Client: My target is a bacterial Lrp/AsnC family transcriptional regulator: MYRAYILMETLGGKSGEVVRALREISGITVADVVTGPYDVIAVAQGPDQRAIGMLVLNQVRRIPGISKTMTCLAVDS

My starting antibody Fv is: VH: QVQLVQSGAEVKKPGASVKVSCKGSGYTFIDYVMHWVRQAPGQRLEWIGEIFPVYLNIKYNQKFKGRVTLTVDISASTAYMELSSLRSEDTAVYYCARREADGGILFLDIWGQGTLVTVSS VL: DVVMTQSPLSLPVTPGEPASISCRSSQSLVDQDGLNQLNWYLQKPGQSPQLLIYGASNRASGVPDRFSGSGSGTDFTLKISRVEAEDVGVYYCMQIFGLPGTFGQGTKVEIK

Backbone model:
Amino acid sequence: MYRAYILMETLGGKSGEVVRALREISGITVADVVTGPYDVIAVAQGPDQRAIGMLVLNQVRRIPGISKTMTCLAVDS
Amino acid sequence: QVQLVQSGAEVKKPGASVKVSCKGSGYTFIDYVMHWVRQAPGQRLEWIGEIFPVYLNIKYNQKFKGRVTLTVDISASTAYMELSSLRSEDTAVYYCARREADGGILFLDIWGQGTLVTVSS
Amino acid sequence: DVVMTQSPLSLPVTPGEPASISCRSSQSLVDQDGLNQLNWYLQKPGQSPQLLIYGASNRASGVPDRFSGSGSGTDFTLKISRVEAEDVGVYYCMQIFGLPGTFGQGTKVEIK
């Protein structure tokens, strides 16, 4: 299984709604409101990079209240 | 030749269930999200829901909550929509339609031929 | 829900004349990447809907150039520069980016 961290900026006051919506998506294993330069971080899993990309485009970006998304693929070290 | 071929017309009594199939051919089934839309006689199109085969993510129109079930059989490249507790107002043509799972603009590019479901006592 | 309102609902047209159909959404259809999530469909008599325009202004493959789409945000227009007999049917605007997916009421275009 491939893993990615999805870093999101949200519109003001929307972080809670965004996290709740993310937690309903099959393929999202973690979603939290965070401190720092981003408002929400989620963890996605999939069989390959393309599946994770489809999950982000098809499901994550459709959540109301997200203004920016950055997807960082996890690499083994 | 990309096609979506749906199962044949159904006549049902109130309270029964119907399951409509939609077989895709000529394309990679898991690259597309399957949508279901219905059209009652003389009325606008109404979105029922969508299913993404890779993750089995399903979205339903809340107007059908608890009565509609979407499933897929990936090995058969077939999607199914089951509607339970049928009422006379469920009489409509039911369409499947696909969209690319990784498209920026979301649009239904290929539609099935439609399945007439008639609910009468 | 995003409410889609079309105008007019009935549009009798003389062949060769232009036609214009308006679609107004209750919420902006511009996504975070600046793309308009508005699509236009034609349902010819006895047929399934077919895609005409996606993303407000992009013609689908095989659609004649007499069809054009414009607009952004909440106001969108479909234009047919010269209506032909084969253009008869019901035109729908639609979005499926927001949930639930929603359609306009439809505009019935017919030859008078």
């Amino acid at each position: 299984m491939y893993r990615a961290y999805i870093l999101m900026e949200t519109l003001g006051g929307k972080s809670g709604e965004v996290v709740r919506a993310l937690r309903e998506i099959s393929g999202i294993t973690v979603a939290d409101v965070v401190t720092g330069p981003y408002d929400v971080i989620a963890v996605a899993q999939g069989p390959d990079q393309r599946a994770i990309g489809m999950l982000v485009l098809n499901q994550v970006r459709r959540i109301p209240g997200i203004s920016k998304t950055m997807t960082c693929l996890a690499v083994d070290s | 030749q990309v096609q979506l071929v749906q199962s044949g017309a159904e006549v049902k009594k109130p309270g029964a269930s119907v399951k409509v199939s939609c077989k895709g051919s000529g394309y990679t089934f898991i690259d597309y999200v399957m949508h279901w839309v219905r059209q009652a006689p003389g009325q606008r199109l109404e979105w029922i829901g969508e299913i993404f085969p890779v993750y089995l993510n399903i979205k339903y129109n809340q107007k059908f909550k608890g009565r509609v079930t979407l499933t897929v059989d990936i090995s058969a490249s077939t999607a199914y929509m089951e509607l339970s507790s049928l009422r006379s107002e469920d009489t409509a043509v039911y369409y499947c339609a696909r969209r690319e799972a990784d498209g920026g603009i979301l649009f239904l590019d290929i539609w099935g031929q439609g399945t007439l479901v008639t609910v009468s006592s | 829900d995003v409410v889609m309102t079309q105008s007019p609902l009935s549009l009798p047209v003389t062949p060769g004349e232009p036609a214009s159909i308006s679609c107004r959404s209750s919420q902006s259809l511009v996504d975070q990447d600046g793309l308009n999530q508005l699509n236009w469909y034609l349902q010819k008599p006895g047929q399934s809907p077919q895609l005409l325009i996606y993303g407000a202004s992009n013609r689908a493959s095989g659609v004649p150039d007499r069809f054009s789409g414009s607009g952004s945000g909440t106001d969108f227009t479909l234009k047919i520069s010269r209506v032909e007999a084969e253009d008869v049917g019901v035109y729908y605007c639609m979005q499926i980016f927001g949930l639930p997916g929603t359609f306009g009421q439809g505009t019935k275009v017919e030859i008078k």

How does it sit?

Consultant: The structures are modeled, so every binding effect is a prediction too. Numbering runs sequentially along each chain. The antibody covers a helical stretch bearing three target arginines. Arg50 forms a salt bridge with heavy-chain Asp31, Arg61 with light-chain Asp31 and Asp33, and Arg62 with heavy-chain Glu50. Heavy-chain Tyr55 nestles among target Ser26, Gly27, Gly46, Ala51 and Leu55.

Client: What about leucine in place of heavy-chain Glu50, with glutamine in place of heavy-chain Asn57?

Consultant: Glu50 pairs with target Arg62, while Asn57 touches target Gln59 and hydrogen-bonds to the Ser26 backbone. Predicted binding is sharply reduced, and no reliable pose emerges. Losing the salt bridge is a plausible cause, though either change could contribute.

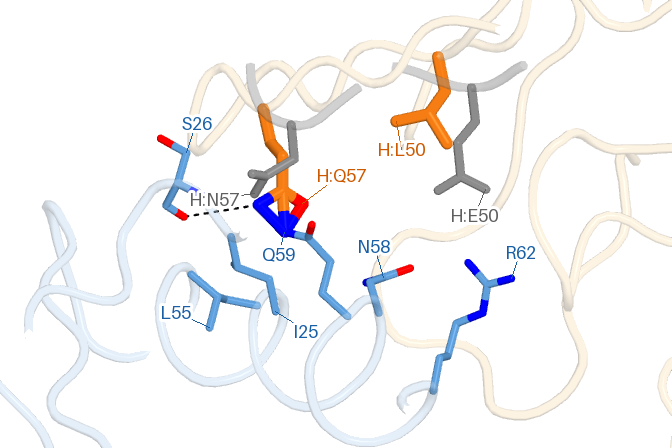
Heavy-chain Leu50 and Gln57 (orange) replace glutamate and asparagine (gray) near target Ser26, Gln59 and Arg62 (blue). Only one of the repeated predictions is pictured each time, with dashes for its possible hydrogen bonds; a bond that most other predictions lack is treated as absent in the text.

Client: And glutamate in place of heavy-chain Gly104, with tryptophan in place of light-chain Phe97?

Consultant: Gly104's backbone bonds to target Arg61. Phe97 rests against target Arg61 and Arg62, its backbone bonding to the latter. This mutant outperforms the start in silico and becomes the parent. Glu104 keeps its backbone bond; Trp97 keeps only the packing. Light-chain Gln32 gains contacts with target Ile66 and Ser67. A broader ring and extra negative charge may each suit the arginines.

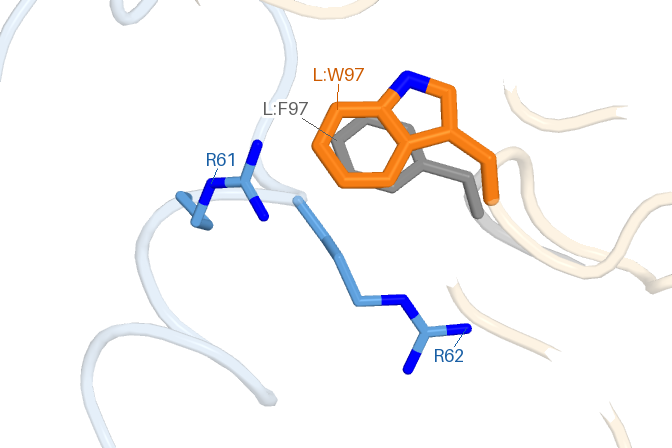
Tryptophan replaces light-chain Phe97 beside target Arg61 and Arg62.

Client: What does arginine in place of light-chain Leu99 do?

Consultant: Leu99 lies against target Arg62. The change is predicted to weaken binding. The new arginine hydrogen-bonds to target Gln59 but sits close to Arg62, where repulsion probably outweighs that gain.

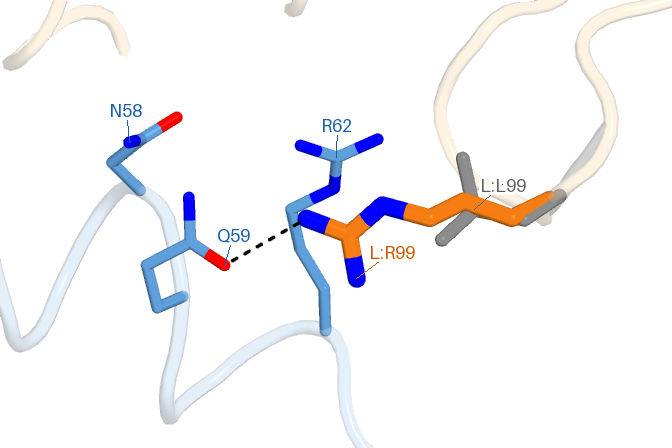
Arginine replaces light-chain Leu99 near target Gln59 and Arg62.

Client: And leucine in place of heavy-chain Val54?

Consultant: Valine only grazes target Ala51 and Met54. Predicted binding is improved, making this the parent. Leucine settles against Ala51, and its longer reach apparently more than repays heavy-chain Tyr55's lost packing with target Gln45 and Gly46.

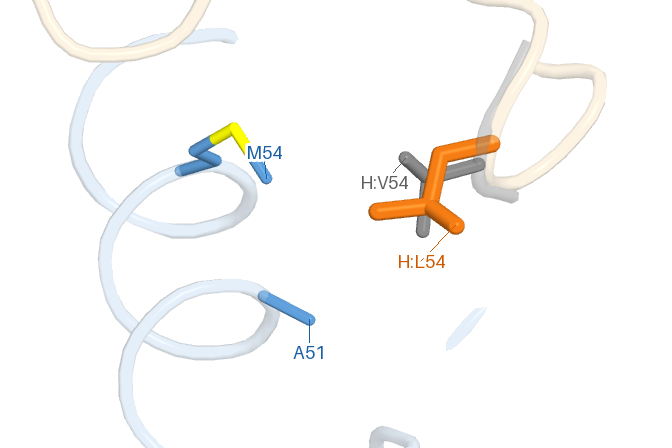
Leucine replaces heavy-chain Val54 beside target Ala51 and Met54.

Client: How about tyrosine in place of heavy-chain Leu106, with tryptophan in place of light-chain Leu99?

Consultant: Leu106 presses against target Arg62, which Leu99 now only brushes. The mutant underperforms in silico. Both rings contact Arg62, and Tyr106 bonds to the target backbone at Leu57 and Asn58. However, heavy-chain Lys59 loses its bond to target Gln59, and packing with target Ser26 and Ser67 diminishes. The added bulk may displace neighbors.

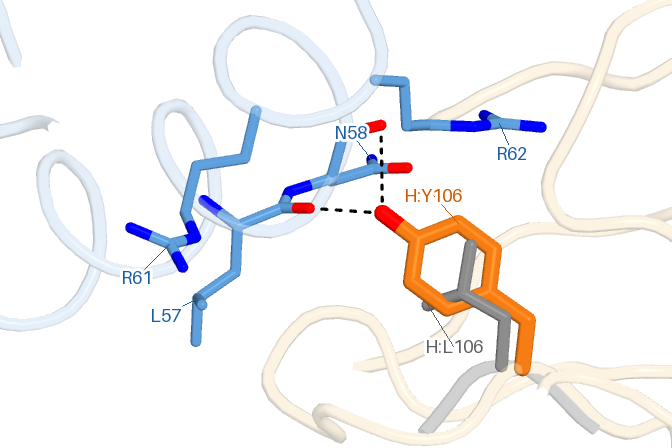
Tyrosine replaces heavy-chain Leu106 near target Leu57, Asn58 and Arg62.

Client: What about isoleucine in place of heavy-chain Phe52, with glutamate in place of light-chain Ile96?

Consultant: Phe52 covers target Met54 and Asn58; Ile96's backbone bonds to target Arg62. Predicted binding is reduced. Glu96 adds a salt bridge to Arg62, but Ile52 misses Met54, and nearby heavy-chain Leu54 and Tyr55 lose contacts. The phenyl ring may help seat that loop.

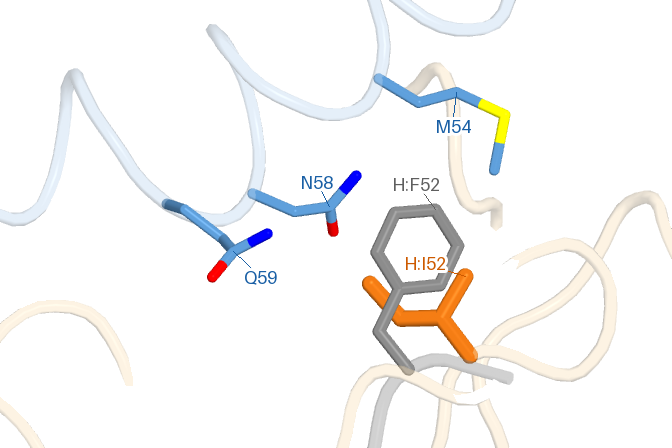
Isoleucine replaces heavy-chain Phe52 beside target Met54 and Asn58.

Client: And arginine in place of heavy-chain Leu54, with leucine in place of heavy-chain Asp102?

Consultant: Leu54 touches target Ala51; Asp102 pairs with target Arg50 and touches Met54. Together the changes are predicted to weaken binding. Leu102 lies against target Arg50, Gly53 and Met54, but the salt bridge is gone and the new arginine approaches Arg50. Both changes probably worsen the charge match.

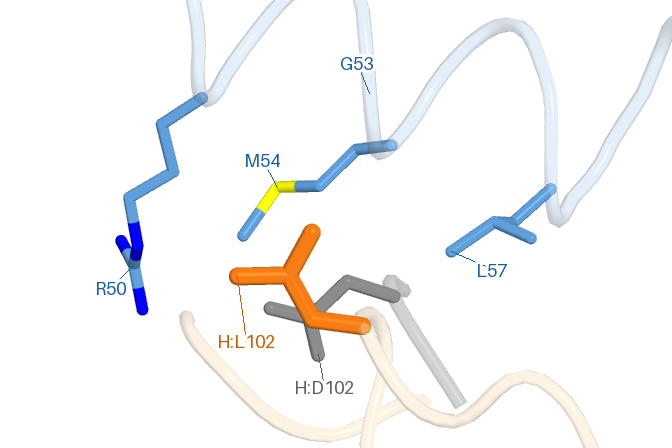
Leucine replaces heavy-chain Asp102 near target Arg50, Gly53 and Met54.

Client: What happens with proline in place of heavy-chain Asn57 and aspartate in place of heavy-chain Ala101?

Consultant: Asn57 contacts target Ser26 and Gln59, and Ala101 meets target Met54. Predicted binding is essentially unchanged, so the parent stays. The pose shifts: Pro57 retains only Gln59, while Asp101 pairs with target Arg50. That salt bridge may offset the lost Ser26 contacts.

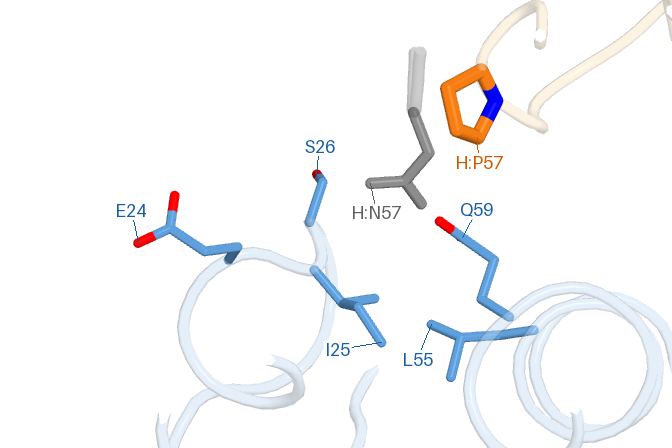
Proline replaces heavy-chain Asn57 near target Ser26 and Gln59.

Client: And isoleucine in place of heavy-chain Glu50, with serine in place of heavy-chain Asn57?

Consultant: Glu50 holds target Arg62, and Asn57 bonds to the target's Ser26 backbone. This mutant underperforms badly in silico. It has no dependable pose to interpret, but isoleucine cannot form the salt bridge, and serine may be too short for the hydrogen bond.

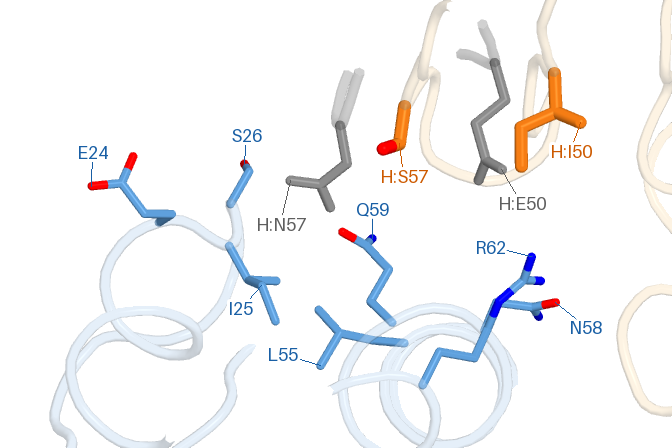
Isoleucine and serine replace heavy-chain Glu50 and Asn57 near target Ser26, Gln59 and Arg62.

Client: How about methionine in place of heavy-chain Asn57, with tryptophan in place of heavy-chain Ala101?

Consultant: Asn57 supplies that same backbone bond, and Ala101 sits against target Met54. Predicted binding is greatly reduced. Met57 touches target Ile25, Ser26 and Gln59; Trp101 touches target Arg50, Met54 and Leu57. Yet the Ser26 bond disappears, as does heavy-chain Asp102's salt bridge. Extra packing seems a poor exchange for these polar contacts.

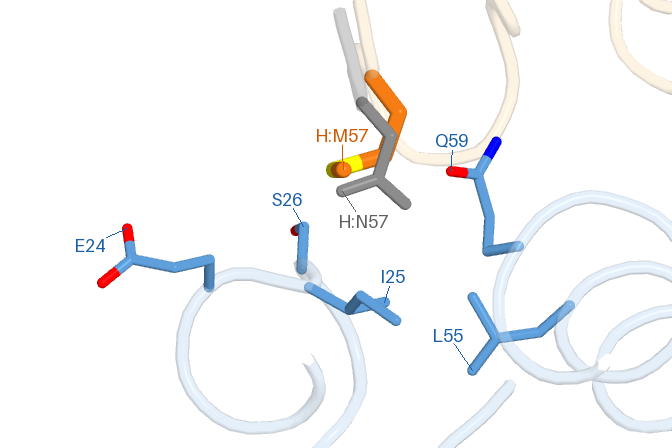
Methionine replaces heavy-chain Asn57 near target Ile25, Ser26 and Gln59.

Client: What about glutamine in place of heavy-chain Arg99, with tyrosine in place of heavy-chain Gly103?

Consultant: Arg99 hydrogen-bonds to target Asn58 and lies near target Arg62; Gly103 skims target Leu57. The pair is predicted to strengthen binding, and this becomes the parent. Gln99 keeps the bond, heavy-chain Ala101 adds a backbone bond to Asn58, and Tyr103 still hardly reaches Leu57. Relief of repulsion is the likely reason, although the changes are not tested separately.

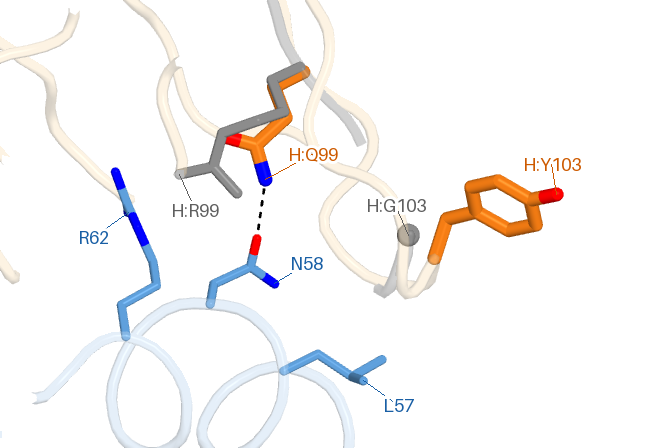
Glutamine and tyrosine replace heavy-chain Arg99 and Gly103 near target Leu57, Asn58 and Arg62.

Client: And phenylalanine in place of heavy-chain Leu54, with tyrosine in place of light-chain Asp33?

Consultant: Leu54 meets target Ala51, and Asp33 pairs with target Arg61. The mutant roughly matches the parent in silico and is not kept. Phe54 spreads across target Pro47, Ala51 and Met54, while Tyr33 leans on Arg61. Added packing may balance losing the salt bridge and heavy-chain Gln99's hydrogen bond.

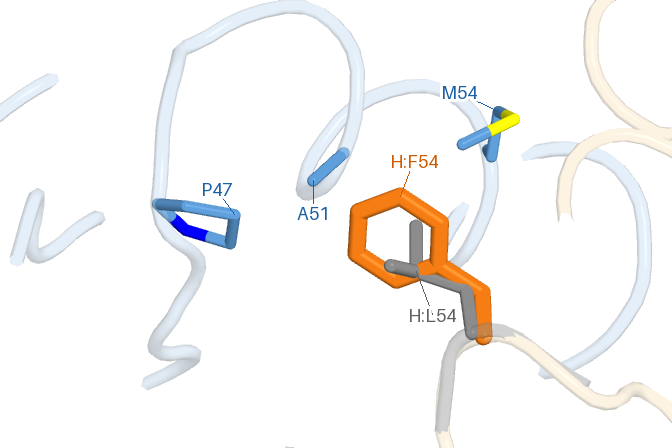
Phenylalanine replaces heavy-chain Leu54 beside target Pro47, Ala51 and Met54.

Client: What of glycine in place of heavy-chain Asp31, with glutamate in place of heavy-chain Tyr103?

Consultant: Asp31 pairs with target Arg50; Tyr103 just brushes target Leu57. Predicted binding is about the same, and the parent stands. Gly31 bonds to Arg50 through its backbone, while Glu103 finds no lasting partner. This salt bridge may be dispensable because heavy-chain Asp102 also serves Arg50.

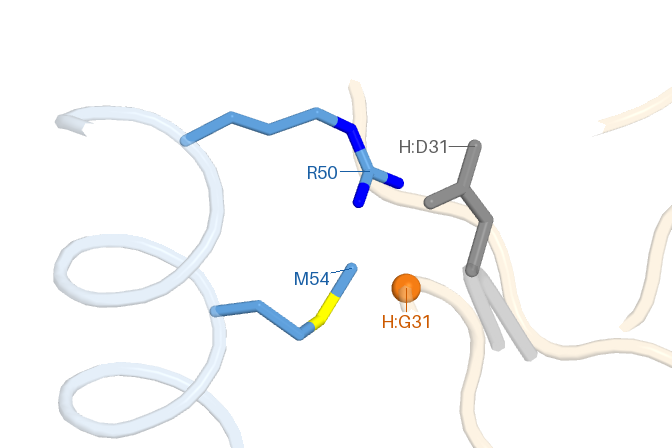
Glycine replaces heavy-chain Asp31 near target Arg50 and Met54.

Client: And aspartate in place of heavy-chain Glu50, with tryptophan in place of light-chain Leu99?

Consultant: Glu50 bridges to target Arg62, which Leu99 scarcely contacts. These changes are predicted to weaken binding severely. Asp50 loses the bridge and merely grazes target Asn58, Trp99 hardly meets Arg62, and heavy-chain Ala101 loses its contacts. Aspartate is probably too short, though tryptophan may share the blame.

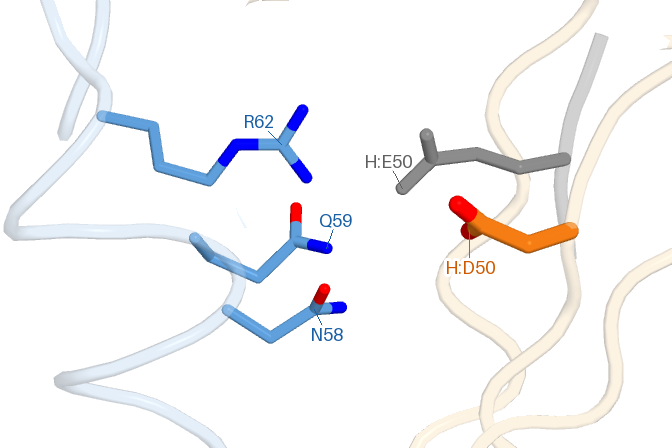
Aspartate replaces heavy-chain Glu50 near target Asn58 and Arg62.

Client: What does histidine in place of heavy-chain Gln99 do?

Consultant: Gln99 hydrogen-bonds to target Asn58. Predicted binding is effectively unchanged, so glutamine stays. Histidine keeps the bond and adds packing against Asn58, suggesting that either largely uncharged polar residue serves.

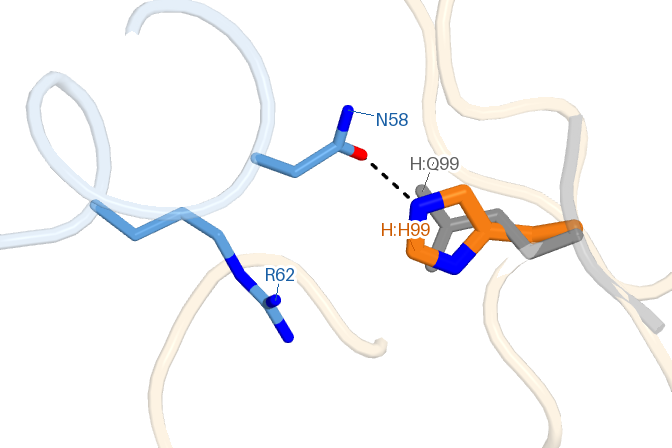
Histidine replaces heavy-chain Gln99 near target Asn58 and Arg62.

Client: How about asparagine in place of heavy-chain Phe52, with glutamine in place of light-chain Ile96?

Consultant: Phe52 rests on target Met54, and Ile96's backbone bonds to target Arg62. The mutant underperforms in silico by a wide margin. With no trustworthy pose, contacts cannot explain this, though losing two hydrophobic side chains may unseat the loops.

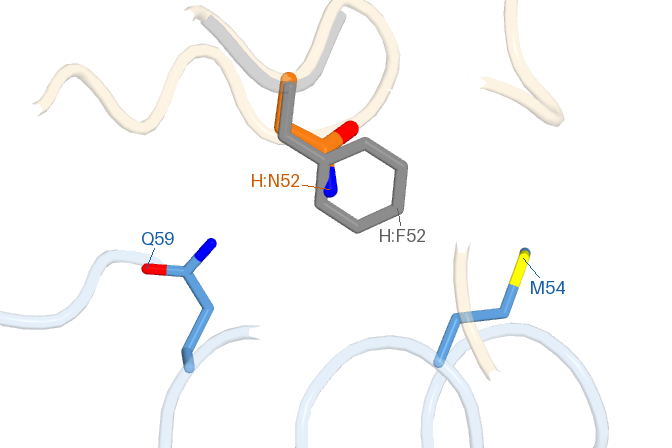
Asparagine replaces heavy-chain Phe52, overlaid on the parent's pose near target Met54 and Gln59.

Client: Which design ranks highest?

Consultant: The one carrying heavy-chain Leu54, Gln99, Tyr103 and Glu104 with light-chain Trp97. It far outperforms the start in silico, and its interface is confidently modeled.

Its sequence is: VH: QVQLVQSGAEVKKPGASVKVSCKGSGYTFIDYVMHWVRQAPGQRLEWIGEIFPLYLNIKYNQKFKGRVTLTVDISASTAYMELSSLRSEDTAVYYCARQEADYEILFLDIWGQGTLVTVSS VL: DVVMTQSPLSLPVTPGEPASISCRSSQSLVDQDGLNQLNWYLQKPGQSPQLLIYGASNRASGVPDRFSGSGSGTDFTLKISRVEAEDVGVYYCMQIWGLPGTFGQGTKVEIK

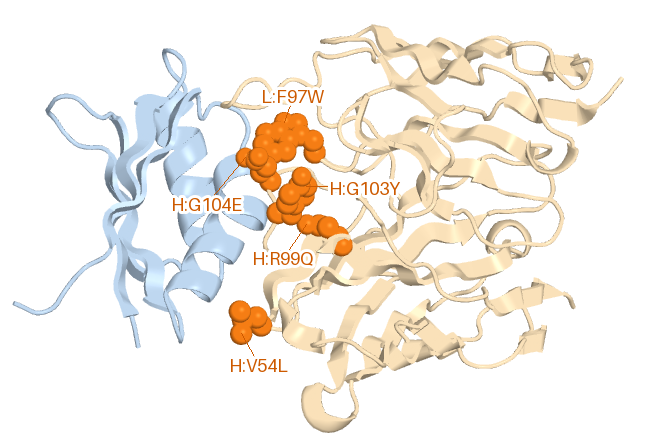
The final complex shows the target in pale blue and the antibody in pale orange, with side chains that differ from the start as orange spheres.

Client: So what does this target want from a binder?

Consultant: The predictions favor acidic partners for its arginines: heavy-chain Glu50, with its full reach, for Arg62; heavy-chain Asp102 for Arg50; and light-chain Asp31 and Asp33 for Arg61, though Asp33 appears negotiable. Light-chain Trp97 adds an aromatic face against target Arg61 and Arg62.

On the heavy chain, they favor aromatic Phe52 and Tyr55, a hydrophobic residue larger than valine at 54, and an uncharged hydrogen-bonding residue at 99. They disfavor added positive charge near the target's arginines and bulk that costs existing polar contacts. Because most changes come in pairs, the single-position evidence is clearest for choosing leucine over valine at heavy-chain 54 and avoiding arginine at light-chain 99.